# Reading a minibinder's interface with PhoB

The target is PhoB, the bacterial transcriptional regulator of the phosphate regulon.

Target sequence: MTKPFDNAELLARIEARLRAHPTSPPAPREPLVVHDLTIDWRAAEVRKHGRAVDLSPREFHLLRYFVDHRGATLSRSELLQHVWGYGAGVSTRTVDVHVAWLRRKLEDDPRLPRLITTVHGMGYRFEADGET

Starting design, a 93-residue minibinder: QDFDDEVDDMIGLALEAAKEYLDEQAEEGASDEELLESAREFFAAMAEAILEMAETPEQARRLIRRLRRKFRKYFRSSEFDRRYAEQLIRALQ

Predicted complex (target, then binder):
């Protein structure tokens, strides 16, 4: 059985995904305050409770997409297409990994998320203010 | 705390997310082969994300080695089906 974790195979899979590099949507002009986050889209800076949070470029693009569509349930397929630029039929768990990492950085408790919630069987949602 | 400790925390949370997904798929009737493929996809995704964070090839190799080790240890000690866990551990060697 060929190991899916061979370095050469892993690198080839990574290179194929990077070739589909996503294009960023136009950045909003003003900093945004949502929940306890302050997001400066032009500076690519995020603060939680006033303290800087260091996001990778991919984490920042994912957060931007979530916030731009807050309140909507976003499927893994939609996130792959729009944040990663992957075509239909690409199978990867990168969305789930990056959501877990965003939760670590942005949630008060990553295991009891209140900003980025799982909609079981459907995907993820960034909660709009006051959603009841 | 240094960079390696931060990456260890991130790997841990990603492994918990992987376990939750795999447990849900198993409860919904996913086959051992489907669960193994999903676990491989989680490993590949974590490796890709680590490579995006690494600043040097040496750091990347070190972090991927840590990922492989933590992945194998986590699934060896989990409550997953014994057959499934052993297949995954073998694939990671």
């Amino acid at each position: 059985m060929t190991k899916p974790f061979d370095n050469a195979e892993l690198l080839a899979r990574i290179e194929a995904r990077l070739r589909a590099h996503p294009t960023s949507p136009p950045a909003p002009r003003e900093p945004l305050v949502v929940h306890d986050l302050t997001i400066d889209w032009r500076a690519a800076e995020v603060r939680k409770h006033g303290r800087a949070v260091d996001l990778s470029p991919r984490e920042f693009h994912l957060l931007r997409y979530f916030v731009d569509h807050r309140g909507a349930t976003l499927s893994r397929s939609e996130l792959l297409q729009h944040v990663w630029g992957y075509g239909a039929g690409v199978s990867t768990r990168t969305v789930d990994v990056h959501v877990a990492w965003l939760r670590r950085k942005l949630e008060d408790d990553p295991r009891l998320p209140r900003l980025i919630t799982t909609v079981h069987g459907m995907g993820y949602r960034f909660e709009a203010d006051g959603e009841t | 705390q240094d960079f390696d400790d931060e990456v260890d925390d991130m790997i841990g949370l990603a492994l918990e997310a992987a376990k939750e997904y795999l447990d849900e798929q198993a409860e919904e009737g996913a086959s051992d082969e489907e669960l193994l493929e999903s676990a491989r996809e989680f490993f590949a995704a974590m490796a890709e994300a680590i490579l995006e964070m690494a600043e040097t090839p040496e750091q990347a190799r070190r972090l991927i080695r840590r990922l492989r080790r933590k992945f194998r240890k986590y699934f060896r000690s989990s409550e997953f089906d014994r057959r499934y866990a052993e297949q995954l551990i073998r694939a990671l060697q």

All structures and binding outcomes here come from computation, and none from experiment.

The binder lays two helices against a mostly helical site. On helix 1, E6, D9 and E16 form salt bridges with target R104 or R111, M10 and L13 lie around target W101 and R104, and Y21 meets target R93. On helix 2, E41, F42, A45 and M46 cover target S91 to V97, A49 and M53 touch target W101, and E52 pairs with target R58.

Each candidate carries replacements in the binder and is compared with the template, the best design so far.

## Helix 1 and the rim

Problem: What does E6->M + E48->R do to the starting design?

Solution: It scores about level, so the template stays. M6 gives up the salt bridge to target R104, while R48, on helix 2, settles against target V90. The changes may cancel, or both may matter little.

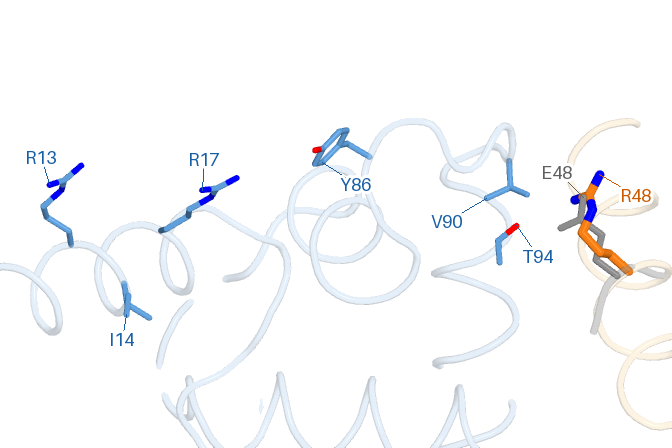
E48->R near target Y86 and V90, with the old side chain gray, the new one orange and target residues blue. Only one of the repeated predictions is pictured each time, with dashes for its possible hydrogen bonds; a bond that most other predictions lack is treated as absent in the text.

Problem: How does E6->V + Y21->S + A26->K fare?

Solution: The prediction is again a tie, and nothing is kept. V6 loses the bridge to target R104, little S21 loses tyrosine's hydrogen bond and packing with target R93, and position 26 stays off the interface. Those lost contacts seem dispensable here.

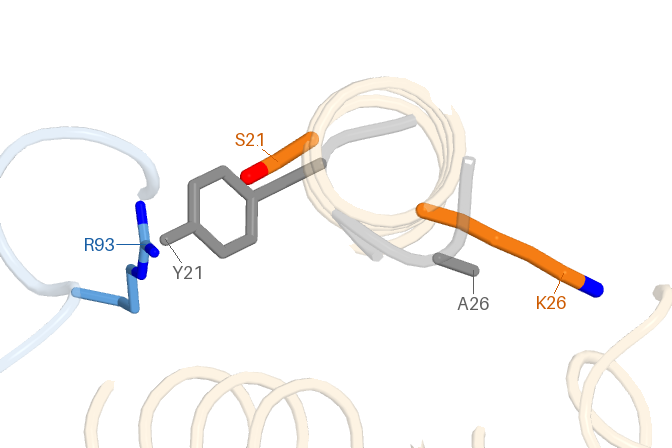
Y21->S + A26->K, with target R93.

Problem: And L13->I + E27->A?

Solution: This pair is predicted to stabilize the complex and enters the template. Leucine lay against target R104, P110 and R111; in a shifted pose, isoleucine lies against target A100, W101 and R104. Binder A14 gains target V97 and W101, while binder M53 leaves that tryptophan. Position 27 makes no lasting contact, so a better nonpolar fit at 13 is plausible, though not isolated.

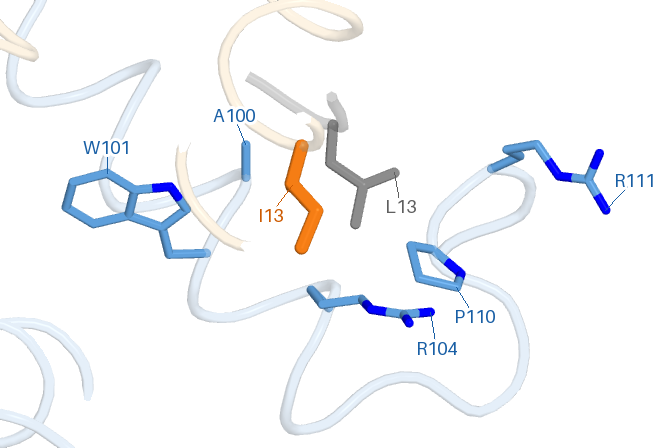
L13->I among target A100, W101, R104, P110 and R111.

## The surface from target R93 to W101

Problem: What follows from M10->R + A14->V + F42->P?

Solution: The candidate scores far below the template, with no reliable pose. It alters M10 on target W101, A14 on target V97 and W101, and F42 on target R93, D96 and V97. Proline removes an aromatic ring and may also distort helix 2.

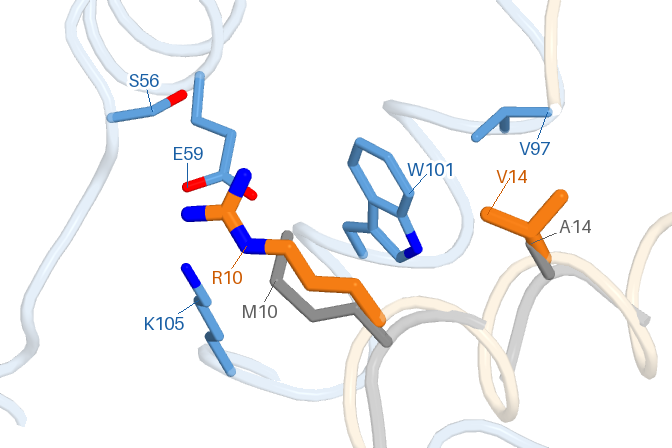
M10->R + A14->V overlaid on the template's pose, near target E59, V97, W101 and K105.

Problem: Is the answer different for A14->R + F42->M?

Solution: It too comes out far behind in the prediction, its placement uncertain. Arginine may be too large and polar for alanine's spot on target V97 and W101, and flexible methionine may not reproduce phenylalanine's flat contact.

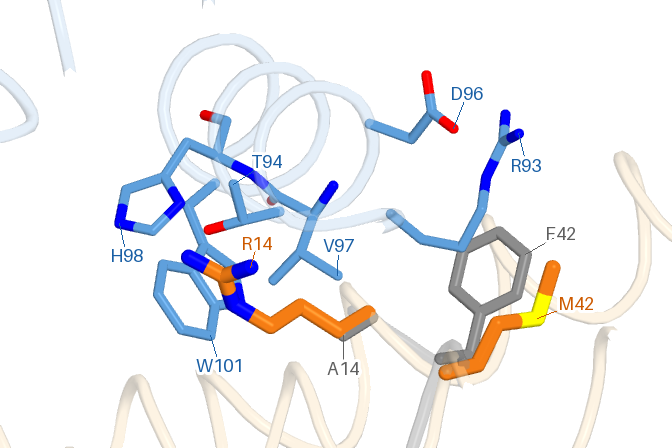
A14->R + F42->M overlaid on the template's pose, near target R93, V97 and W101.

Problem: On helix 2, what comes of E41->N + A45->K + E52->N?

Solution: These are predicted to destabilize the complex greatly, and no dependable pose emerges. E41 hydrogen-bonded to target S91, and E52 paired with target R58. Both charges go, while a long, positive lysine replaces the alanine against target R93 and T94, probably a poor fit.

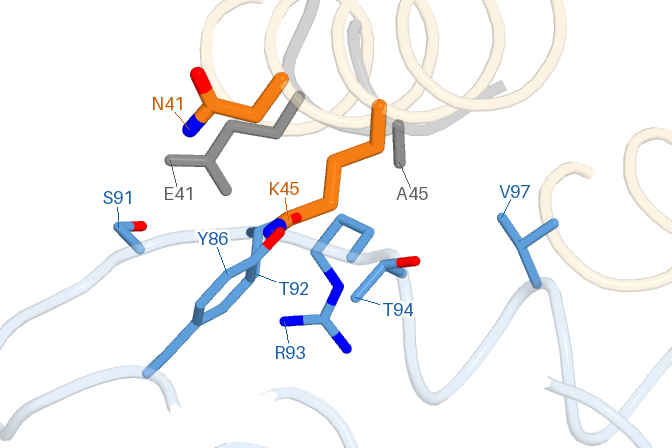
A45->K + E41->N overlaid on the template's pose, near target S91, R93 and T94.

Problem: What about Y21->K + F42->Y + A45->E?

Solution: The candidate scores far below the template and cannot be placed with confidence. All three original residues touched target R93. Lysine could repel it, tyrosine adds a hydroxyl to a packed ring, and glutamate, despite its complementary charge, may not fit at 45.

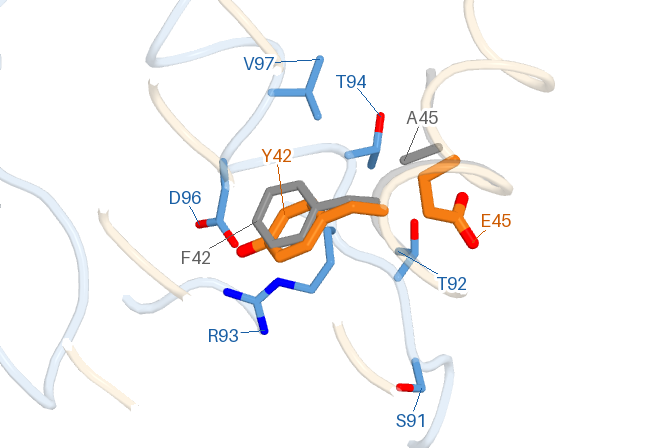
A45->E + F42->Y overlaid on the template's pose, near target R93, T94, D96 and V97.

Problem: How does E41->M + A45->Y + M46->I compare?

Solution: It falls far behind in the prediction, without a trustworthy pose. Methionine cannot make glutamate's hydrogen bond to target S91, and isoleucine reshapes the contact with target V97. Three unlike side chains at 45 now accompany large losses, suggesting limited room there.

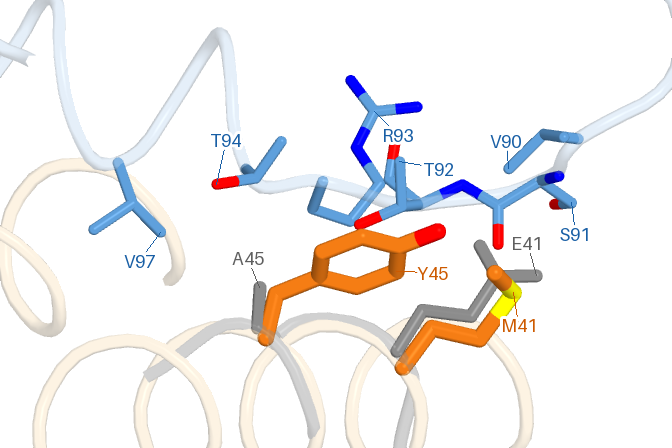
A45->Y + E41->M overlaid on the template's pose, near target S91, R93 and T94.

Problem: What is the effect of D9->E + M46->V + A49->P?

Solution: This candidate scores above the template and succeeds it. Each position keeps its target partner: E9 bridges to R104, V46 rests on V97, and P49 on W101. The pose shifts, loosening binder A14 from target W101 and parting binder E52 from target R58. The contacts do not explain the gain.

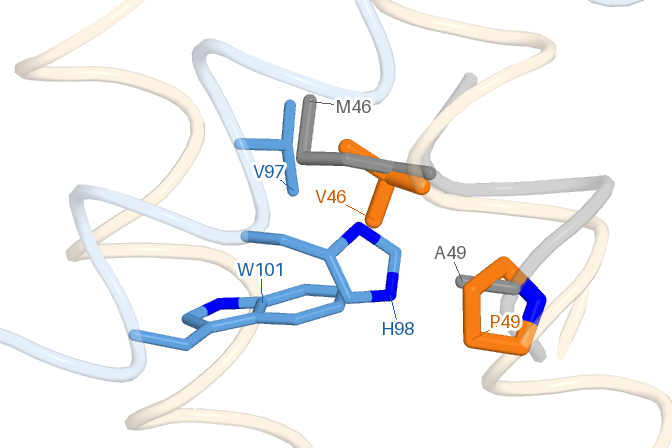
A49->P + M46->V beside target V97, H98 and W101.

## Helix 1 and its neighbours on helix 2

Problem: Where does A14->G + E24->D + Q25->E land?

Solution: It scores below the template. The pose moves, G14 only grazes target W101 where alanine also grazed target V97, and shorter D24 loses a hydrogen bond to target H120. Position 25 stays uninvolved. Glycine's flexibility may also weaken helix 1.

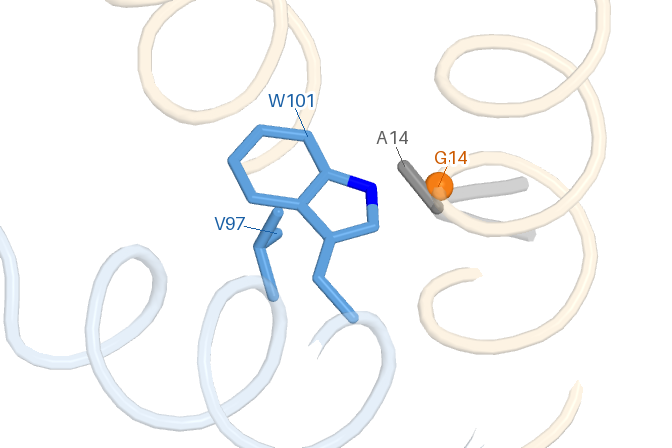
A14->G beside target V97 and W101.

Problem: What happens with E24->G + E41->D + F42->H?

Solution: A large destabilization is predicted. G24 loses target H120. D41 still touches target R93 but loses glutamate's salt bridge to it and hydrogen bond to target S91. The smaller, more polar H42 keeps target R93 but leaves target D96 and V97, so the interface thins at all three positions.

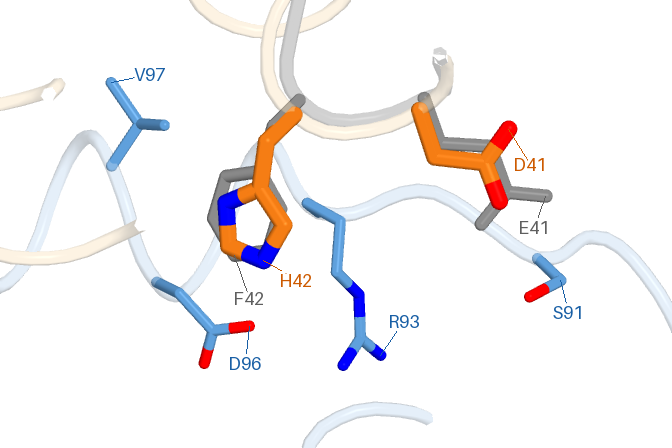
E41->D + F42->H near target S91, R93, D96 and V97.

Problem: How is I13->M + A14->E + Y21->Q received?

Solution: It scores far below the template, with its pose unresolved. Methionine changes the shape that fitted target A100, W101 and R104, and glutamine removes the ring on target R93. Glutamate at 14 would bring a charge beside nonpolar target V97, a likely cost.

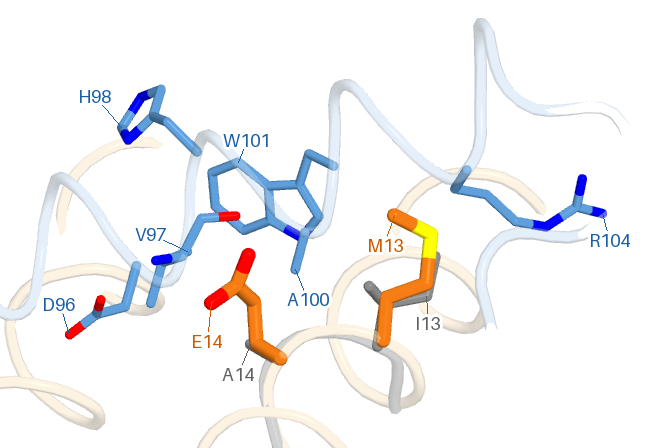
I13->M + A14->E overlaid on the template's pose, near target V97, A100, W101 and R104.

Problem: What of Y21->H + V46->Y + P49->S?

Solution: The prediction puts it far behind and offers no firm pose. Histidine shortens the reach toward target R93, tyrosine may crowd target V97, and serine puts a polar group where proline met target W101. Their shares cannot be separated.

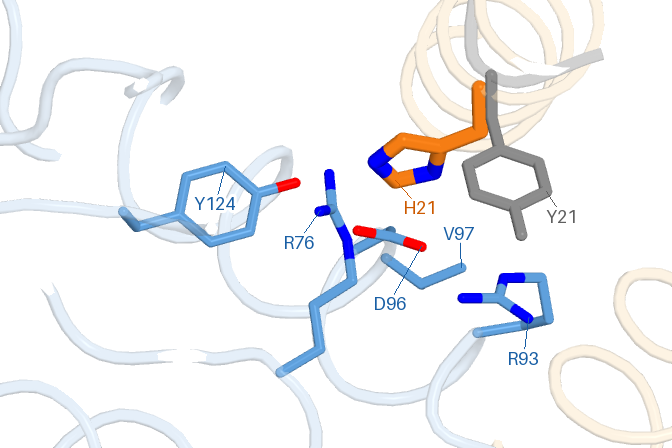
Y21->H overlaid on the template's pose, near target R76, R93 and D96.

Problem: What does the nonpolar pair A14->V + A45->L do?

Solution: It is predicted to destabilize the complex severely, leaving no credible placement. Both alanines grow, one near target V97 and W101, the other against target R93 and T94. With no charge added, crowding is a reasonable inference for at least one site.

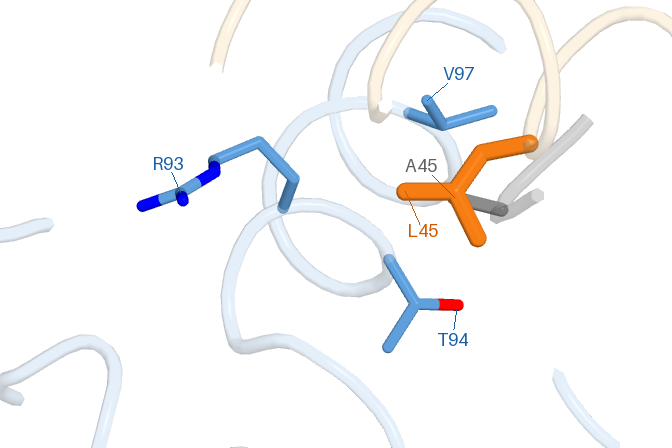
A45->L beside target R93, T94 and V97.

Problem: How does F42->L + E48->R turn out?

Solution: It scores far below the template, and its pose is unreliable. E48 has no lasting target contact, and R48 appeared in an earlier tie. Suspicion therefore falls on leucine, which may not cover target R93, D96 and V97 as the ring does.

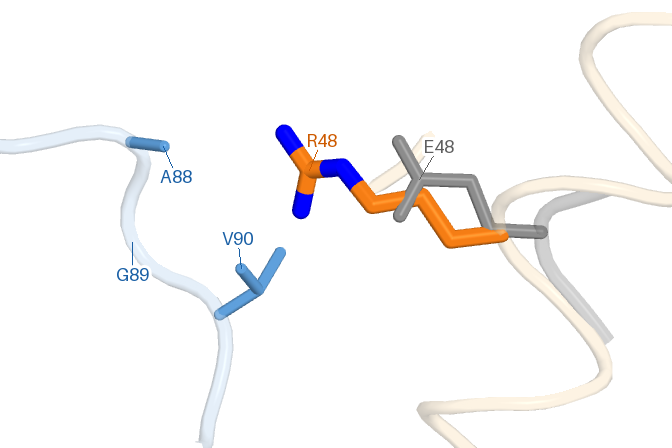
E48->R near target A88, G89 and V90.

Problem: And the conservative set I13->L + E16->D + F42->L?

Solution: It also ends far behind in the prediction, with no secure pose. L13 undoes the isoleucine on target A100, W101 and R104, and aspartate shortens the side chain bridging to target R111. Leucine recurs at 42, strengthening the case for phenylalanine.

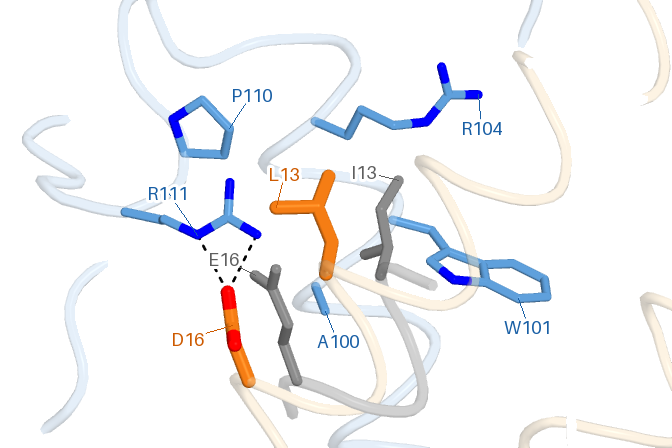
I13->L + E16->D near target A100, W101, R104 and R111.

## Facing the target's charged residues

Problem: What results from E9->H + Y21->R + S38->R?

Solution: The candidate scores far below the template and finds no convincing position. H9 removes the acid paired with target R104, while arginines replace one residue that lay on target R93 and another that brushed it. Charge repulsion is a plausible cause.

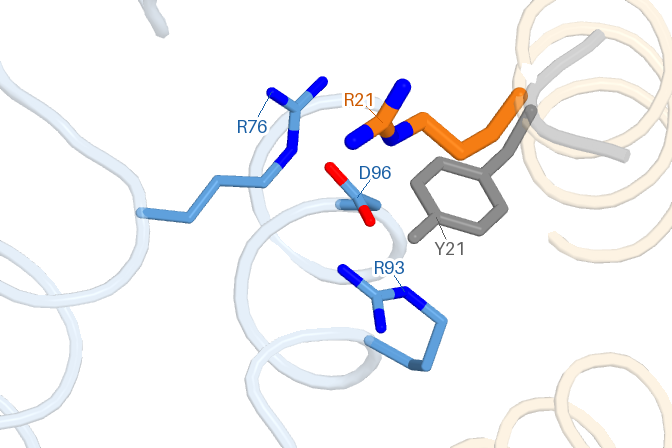
Y21->R overlaid on the template's pose, near target R76, R93 and D96.

Problem: Where does E16->S + Y21->H + V46->L stand?

Solution: It comes out behind in the prediction. S16 loses target R111, H21 moves from target R93 to D96, and L46 from target V97 to W101. Binder Q25 and S38 gain hydrogen bonds to target R93, apparently too little compensation, while binder E41 loses its bond to target S91.

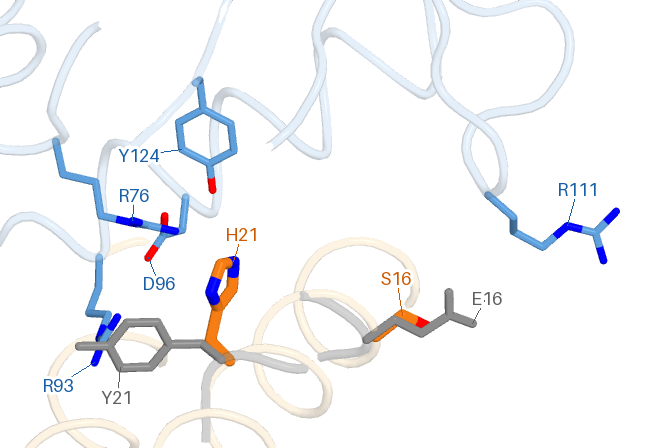
Y21->H + E16->S near target R93, D96 and R111.

Problem: What does M10->R + A17->V + E48->G bring?

Solution: It is predicted to stabilize the complex and becomes the template. R10 keeps methionine's packing and backbone hydrogen bond with target W101 and adds a salt bridge to target E59, despite positive target K105 nearby. V17 presses on target D96, where alanine merely brushed target A100; position 48 remains out of contact. The pose shifts, costing binder E41 its bond to target S91 and binder F42 its contact with target D96. The new bridge and packing may both help. R10's earlier poor showing may reflect its companions, V14 and P42.

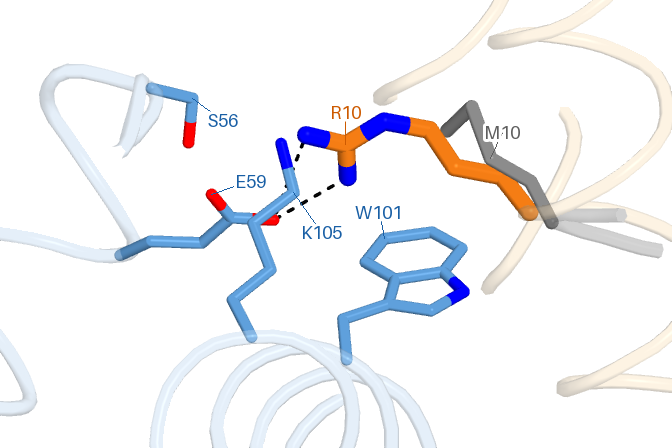
M10->R among target S56, E59, W101 and K105.

## What the PhoB surface asks for

The best design carries D9->E + M10->R + L13->I + A17->V + E27->A + M46->V + E48->G + A49->P. It scores far above the start, with a confidently predicted interface.

Final sequence: QDFDDEVDERIGIALEVAKEYLDEQAAEGASDEELLESAREFFAAVAGPILEMAETPEQARRLIRRLRRKFRKYFRSSEFDRRYAEQLIRALQ

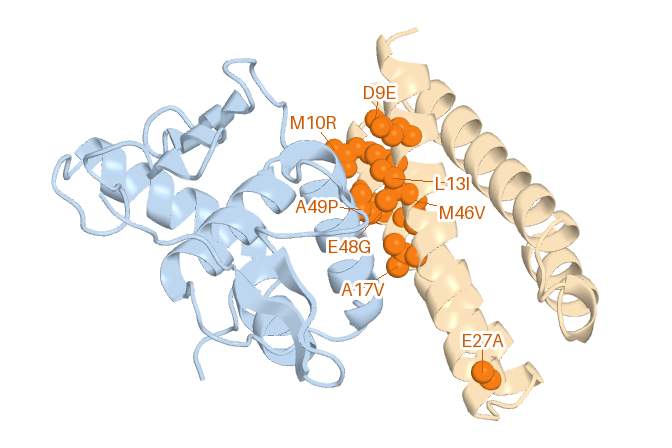
The final complex, with the target pale blue, the binder pale orange and side chains that differ from the start as orange spheres.

Because replacements always came in groups, preferences at single positions are inferences.

The predictions favor nonpolar cover along the target's helix: binder I13 on target A100, W101 and R104, binder V17 on target D96, and binder P49 on target W101. They most consistently favor phenylalanine at binder 42, against target R93 and V97, and alanine at binder 14 and 45, where space appears tight. Every candidate altering any of those three scores below its template.

Around this core, they favor complementary charges: an acid at binder 9 for target R104, and arginine at binder 10, lying along target W101 to reach target E59. Glutamate at binder 41 suits target S91 and R93. Binder 6 and 48 appear more permissive, and Y21, though retained, gives way to serine in one tie.

What the predictions discourage is bulk at binder 14 or 45, any tested substitute for binder F42, and added positive charge facing target R93.